Fitting a minibinder to a DUF4157 domain-containing protein

The site on this DUF4157 domain-containing protein mixes oily and aromatic side chains with charged groups and exposed backbone. A binder has to cover the greasy surface while giving new hydrogen-bond partners to the polar groups it cuts off from water. Every structure and change in binding described here comes from prediction, not experiment.

Target sequence: MILVCKFLLKNTKITAITLFPFILLRKKEFKRDVVLLNHEKIHLRQQLELLVVPFYILYLAEFGIRYLKLRNSHKAYRAISFEREAYAEEANFTYLKHRKFWSFIKYW

Starting binder: SIIDALMKLANELGSSQFASFAILLMLLKKIKEKGKSVAEVFQEKITAIETAKSEEDEDDSFEKIFESL

In silico complex, binder last:
């Protein structure tokens, strides 16, 4: 479900978040950004298949591991398997129709 | 606080997932404090925003998300 939740995000540069079962947009105009929406829909699948809380545990653990290795927070963020899957496939609008469970593992 | 640290990190990185974790923790904290369900707190915030600004019919977006799973 795609919703606009300006108040939660208004003091940030974050354009959208995924919080099962919702995608929350900072502004109404981001509904037209199909790449942004597809990116967050991929995260929606990741959260669902990992039961949300375990997803965040793995996400943070991987961020920590990548940070220790790369010593750069932005590089570590981009190296997280969940983020690599989302960024790699965000422009592929049929990806979610064919996505198999646990596809983030391919980006490990 | 942990929530504040996560939001700062999310904003620095532009990470939607760090931000969503911070928001999840805020919701869980409010549930513990108020005895409300997660759905009730989340719906209250969404309804207030929709009433103040948007006249959108996005209920089918919710259905599409379930169908895509």
């Amino acid at each position: 479900m795609i919703l606009v939740c300006k108040f939660l995000l208004k003091n940030t540069k974050i354009t959208a978040i995924t919080l099962f079962p919702f995608i929350l947009l900072r502004k109404k105009e981001f509904k037209r950004d199909v790449v942004l929406l597809n990116h967050e829909k991929i995260h929606l699948r990741q959260q669902l298949e990992l039961l949300v809380v375990p997803f965040y545990i793995l996400y943070l653990a991987e961020f920590g591991i990548r940070y220790l290795k790369l010593r750069n927070s932005h590089k570590a963020y981009r190296a997280i398997s969940f983020e690599r899957e989302a960024y790699a496939e965000e422009a592929n609008f049929t990806y979610l129709k064919h996505r198999k469970f646990w596809s983030f593992i391919k980006y490990w | 606080s942990i929530i504040d640290a996560l939001m700062k990190l999310a904003n620095e990185l532009g990470s939607s997932q760090f931000a969503s974790f911070a928001i999840l923790l805020m919701l869980l904290k409010k549930i513990k404090e108020k005895g409300k369900s997660v759905a009730e707190v989340f719906q209250e915030k969404i309804t207030a925003i929709e009433t103040a600004k948007s006249e959108e019919d996005e209920d089918d977006s919710f259905e599409k998300i379930f169908e895509s799973l």

The binder has 69 residues and initially docks mostly through its second helix. Each trial alters the parent, the best design so far.

Q: What comes of changing phenylalanine 62 to leucine, in the binder's fourth helix?

A: The replacement is predicted to be harmless. Phe62 rests against target Phe22, whereas leucine meets target Cys5, so one hydrophobic contact may stand in for another. With no gain, the parent stays.

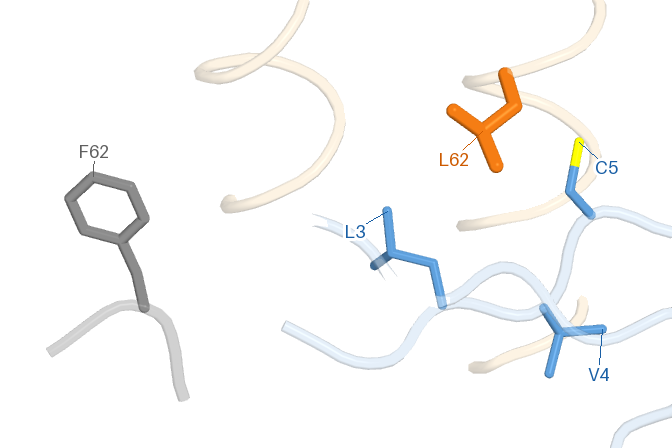
Phenylalanine 62 (gray) to leucine (orange), with target Leu3, Val4 and Cys5 in blue. The close-ups each come from a single predicted structure, whose polar contacts are dashed; the text counts only contacts that most of the models share.

Q: How about phenylalanine 42 to isoleucine, in the third helix?

A: The design ranks about level with the parent. Neither side chain keeps a steady hold on the target in this pose, which may explain the tie. Phe42 remains.

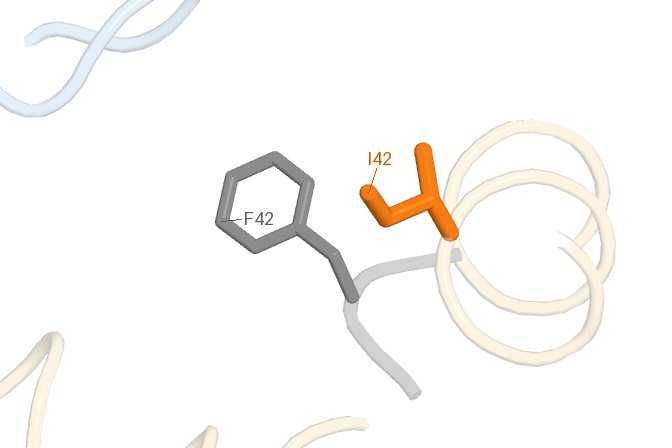
Phenylalanine 42 to isoleucine, with no target residue near enough to show.

Q: What does glutamate 63 to aspartate do in the fourth helix?

A: It is predicted to boost binding. Glu63 has no lasting partner, but Asp63 lies against target Cys5 and Phe7 and hydrogen-bonds to the backbone of target Lys6, Phe7 and Leu8. The charge is unchanged, so the shorter side chain probably places its carboxylate better for backbone NH groups. Binder Glu56, Asp59 and Asp60 also gain contacts, though Ile23 leaves target Leu8. This design becomes the parent.

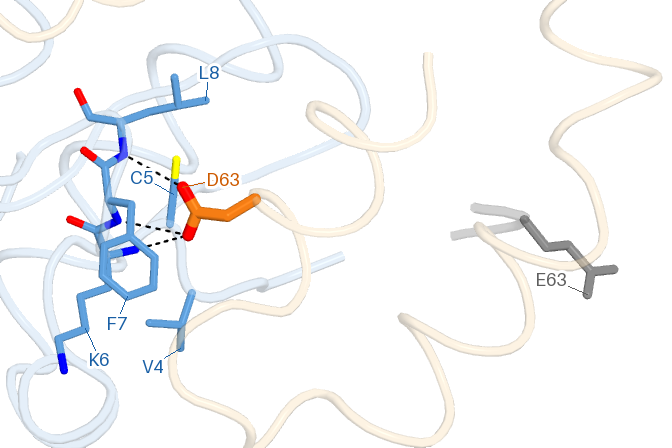
Glutamate 63 to aspartate, beside target residues Val4 through Leu8.

Q: And lysine 45 to leucine, in the third helix?

A: This design ranks higher. Lys45 makes no stable contact, while leucine settles against target Phe22. Binder Phe42 now meets target Pro21 and Phe22, and binder Ala19 reaches target Ile14. A hydrophobic patch around the Phe22 ring plausibly outweighs losses elsewhere, including the hydrogen bond from binder Glu56 to target Lys31. Leu45 is carried forward.

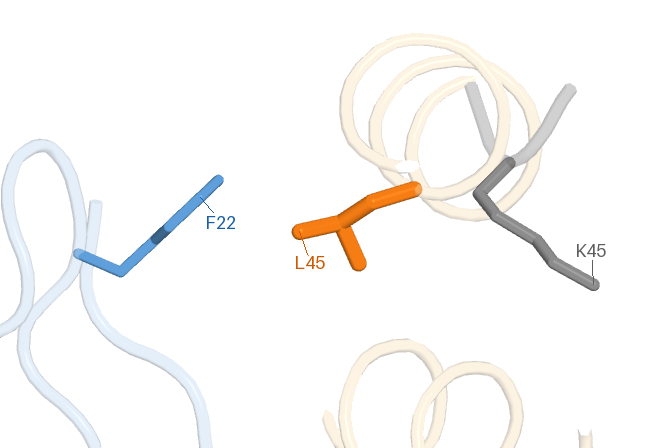
Lysine 45 to leucine, with target Phe22.

Q: How does phenylalanine 21 to tryptophan fare in the second helix?

A: It is computed to be neutral. Phe21 touches target Tyr56 and Leu60, and the larger ring keeps only Tyr56. A new hydrogen bond from binder Gln17 to target Thr18 may offset that loss. The parent keeps phenylalanine.

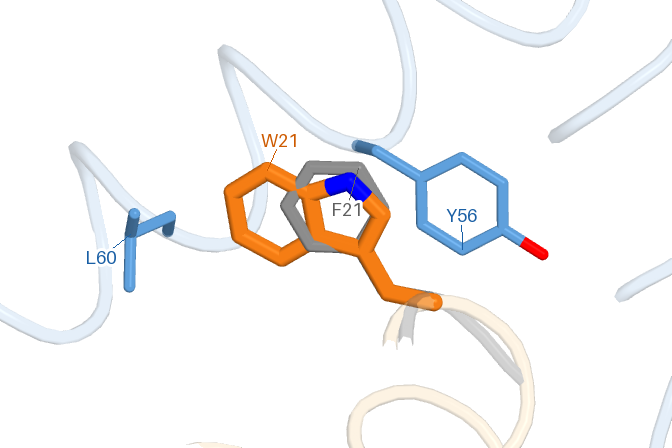
Phenylalanine 21 to tryptophan, with target Tyr56 and Leu60.

Q: What follows from asparagine 11 to glutamine, in the first helix?

A: Predicted binding hardly moves. Both amides hydrogen-bond to the backbone of target Lys13 and lean on target Thr12. Glutamine adds contact with target Ile14, but the bond from its own backbone to Lys13 disappears. This apparently even trade is not kept.

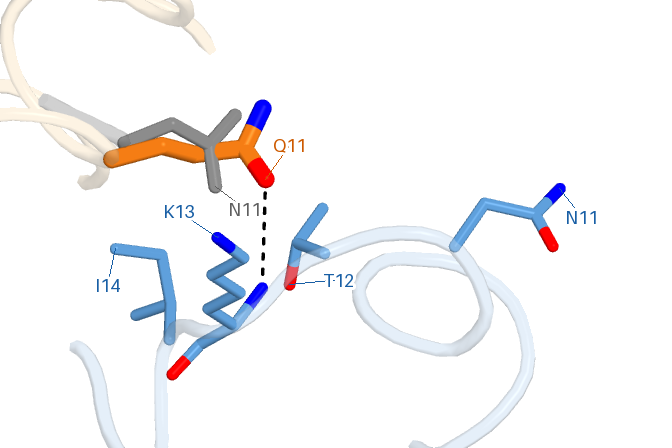
Binder asparagine 11 to glutamine, near target Thr12, Lys13 and Ile14.

Q: What about glutamate 58 to phenylalanine, in the fourth helix?

A: The ranking is essentially unchanged. Glu58 touches target Met1, and the ring extends that contact to target Leu3, while binder Gln17 gains a hydrogen bond to target Glu40. The contacts do not explain why these additions bring no benefit. The parent stands.

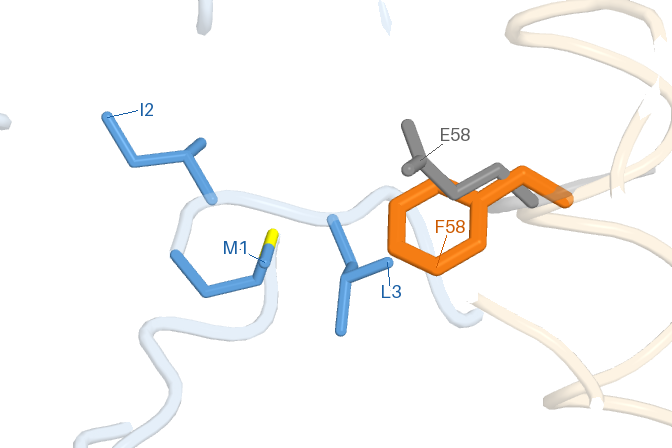
Glutamate 58 to phenylalanine, alongside target Met1, Ile2 and Leu3.

Q: What happens with serine 16 to tryptophan, at the start of the second helix?

A: It is predicted to diminish binding sharply. Ser16 hydrogen-bonds to target Glu40, whereas the tryptophan design cannot be placed reliably on the target. The bulky indole probably does not fit where the small hydroxyl sits, though there is no trustworthy structure to confirm that. Serine stays.

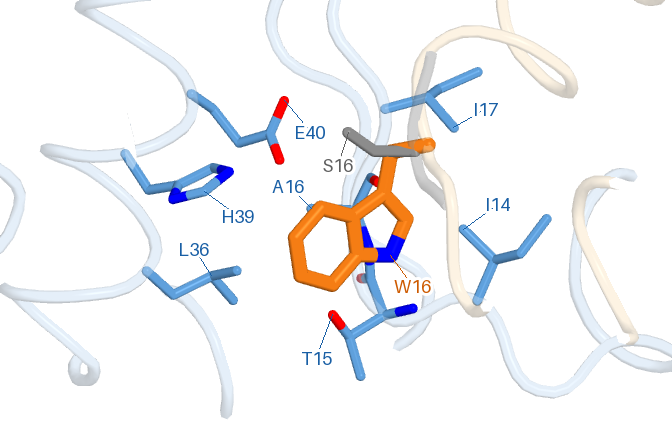
Serine 16 to tryptophan, with target residues including Ile14, Ile17, His39 and Glu40.

Q: What if leucine 27 to phenylalanine, in the second helix, is paired with phenylalanine 62 to valine?

A: Together they are predicted to be harmless. Leu27 only grazes target Leu19, while Phe27 sits against target Leu8. In this parent Phe62 contacts the target's Cys5, Leu8 and Leu24, and valine keeps all but Leu8. The new ring may cover what valine gives up, but neither replacement is adopted.

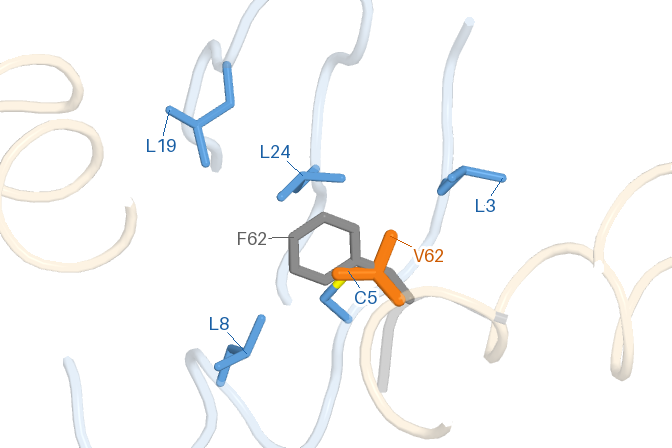
Phenylalanine 62 to valine, among target Leu3, Cys5, Leu8, Leu19 and Leu24.

Q: And phenylalanine 62 to tyrosine?

A: This design is predicted to bind worse. The ring leaves the target's Cys5, Leu8 and Leu24 for its Leu3, and binder Glu55 and Asp59 lose their salt bridges to target Lys31. Since leucine and valine are tolerated here, the likely trouble is fitting an added hydroxyl into oily surroundings. Phe62 is retained.

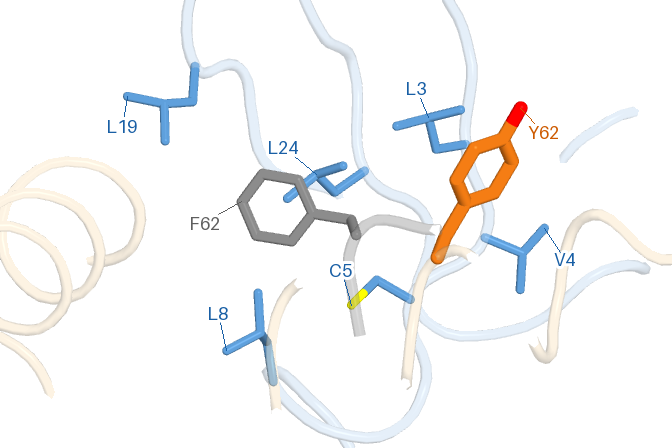
Phenylalanine 62 to tyrosine, with target Leu3, Cys5, Leu8 and Leu24.

Q: What is the effect of glutamine 17 to histidine, in the second helix?

A: It is computed to be unfavorable. Gln17 nestles among target His43, Phe55 and Tyr59 and hydrogen-bonds to target Gln47. Histidine keeps these partners, touches target Tyr56 and bonds to target Glu83. However, binder Ser16 loses its bond to target Glu40, and binder Ile23 leaves target Ile17. The rigid ring may gain its contacts at its neighbors' expense, and Gln17 stays.

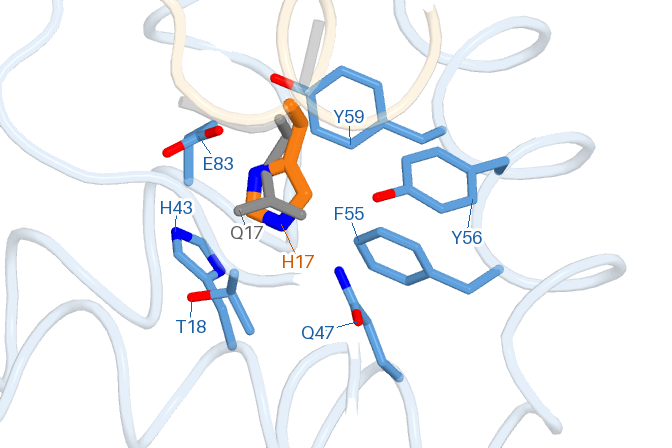
Glutamine 17 to histidine, amid target His43, Gln47, Phe55, Tyr56, Tyr59 and Glu83.

Q: How does phenylalanine 21 to arginine compare with the parent?

A: It ranks lower. Arginine still meets target Tyr56 and Leu60, adds Tyr59, and hydrogen-bonds to the backbone of target Phe55 and Tyr56. Meanwhile binder Phe42 comes away from target Pro21 and Phe22. That loss, or the cost of stripping water from a charge on a hydrophobic surface, could outweigh the new bonds. Arginine is dropped.

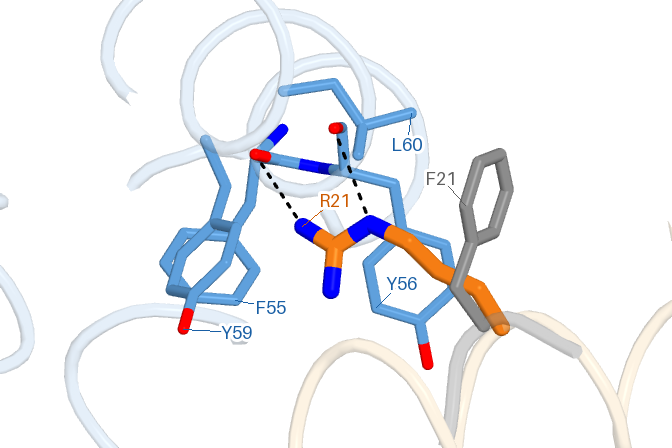
Phenylalanine 21 to arginine, with target Phe55, Tyr56, Tyr59 and Leu60.

Q: What about phenylalanine 21 to lysine together with aspartate 59 to asparagine, in the fourth helix?

A: The pair is predicted to be harmful. Lys21 keeps the ring's contacts with target Tyr56 and Leu60 but brings a charge to them. Asn59 stays by target Val4, with a hydrogen bond to target Lys31 in place of aspartate's salt bridge. Either replacement could be responsible, and neither is kept.

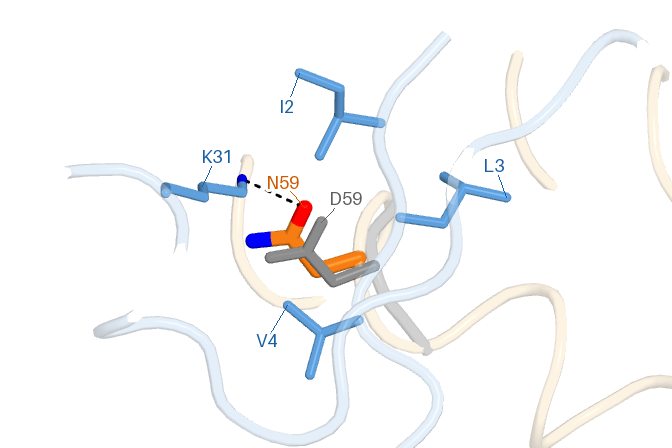
Aspartate 59 to asparagine, near target Leu3, Val4 and Lys31.

Q: What comes of combining glutamate 58 to isoleucine with aspartate 59 to glutamate?

A: The design is predicted to bind far better. Position 58 moves from target Met1 to Leu3, a natural partner for isoleucine. Glu59 also reaches Leu3, while preserving aspartate's hydrogen bond to the backbone of target Val4 and its salt bridge to target Lys31. Binder Gln17 gains a bond to target Thr18. The pair may cover this target strand more snugly without giving up the charge pairing, though neither replacement can be credited alone. Both enter the parent.

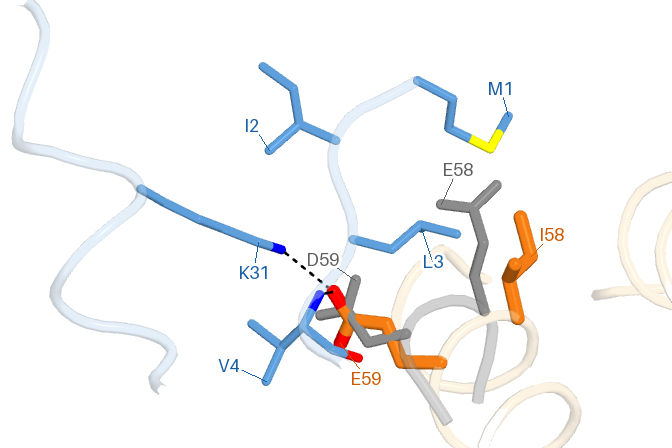
Glutamate 58 to isoleucine and aspartate 59 to glutamate, with target Met1, Leu3, Val4 and Lys31.

Q: How do phenylalanine 18 to leucine and serine 20 to aspartate fare together in the second helix?

A: They are computed to be strongly unfavorable. Phe18 spans target Tyr59, Leu60 and Phe63, but leucine reaches only Tyr59. Asp20 trades serine's hydrogen bond to the backbone of target Thr18 for bonds to target Gln47 and Tyr56, and presses against target Ile17 and Leu19. Binder Gln17, Leu24 and Leu27 also lose contacts. Reduced aromatic packing, a buried charge or both may be to blame. The parent is unchanged.

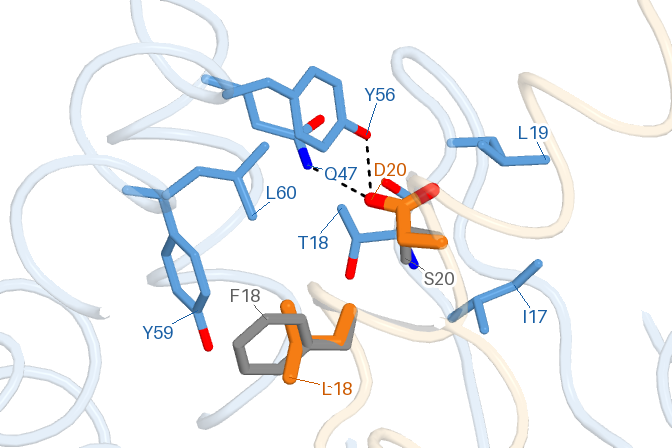
Phenylalanine 18 to leucine and serine 20 to aspartate, with target Thr18, Gln47, Tyr56, Tyr59 and Leu60.

Q: What happens with glutamate 12 to tyrosine in the first helix and methionine 26 to tyrosine in the second?

A: The design ranks about the same. Glu12 merely brushes target Ser73 and His74, while Tyr12 rests on His74. Met26 skims target Leu8, and Tyr26 finds no regular partner. Both positions seem peripheral, and the replacements are left behind.

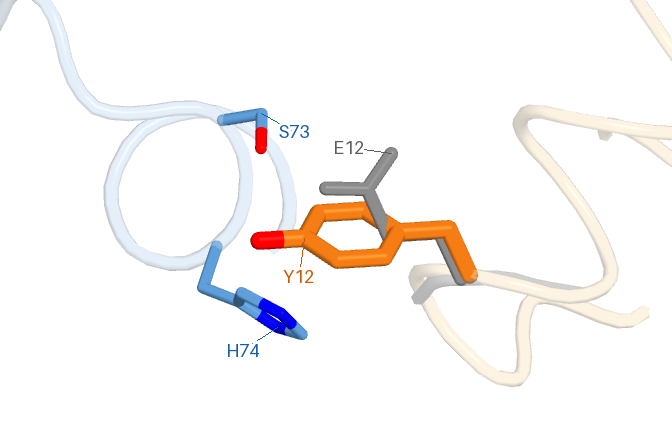
Glutamate 12 to tyrosine, beside target Ser73 and His74.

The best design overall combines lysine 45 to leucine, glutamate 58 to isoleucine, aspartate 59 to glutamate and glutamate 63 to aspartate. It ranks far higher than the starting binder, and its interface is predicted with confidence.

Final binder: SIIDALMKLANELGSSQFASFAILLMLLKKIKEKGKSVAEVFQELITAIETAKSEEDIEDSFDKIFESL

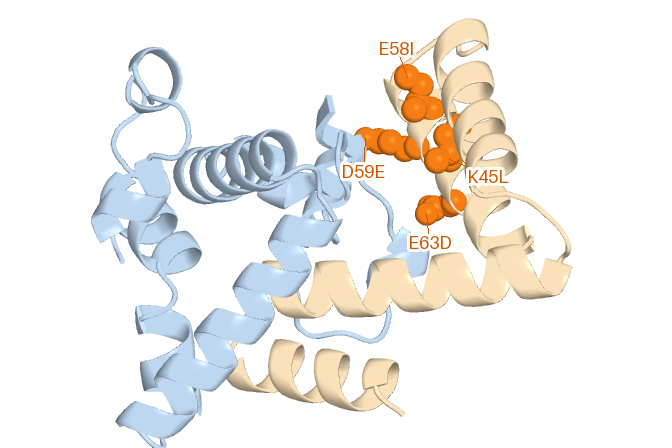
The final complex, with the target pale blue, the binder pale orange and the side chains that differ from the start as orange spheres.

The predictions favor a second helix that pairs neutral polar side chains with aromatic ones. Small Ser16 and Ser20 and flexible Gln17 supply hydrogen bonds around the target's Thr18, Glu40 and Gln47, while binder Phe18 and Phe21 cover its Tyr56, Tyr59, Leu60 and Phe63. In the third helix, leucine is favored over lysine at 45, although in the final model it is binder Phe42 and Ile49 that meet target Phe22 from that helix.

Along the target's first few residues, the favored fourth helix combines hydrophobic Ile58 with Glu59, which reaches both the backbone and target Lys31. It has a nonpolar side chain at 62 and a short carboxylate at 63 for the backbone of target Lys6 and Phe7. The predictions argue against bulk at 16, histidine at 17, positive charge at 21, tyrosine at 62, and leucine at 18 combined with aspartate at 20. Extra contacts at one position are best judged alongside whatever the rest of the interface gives up.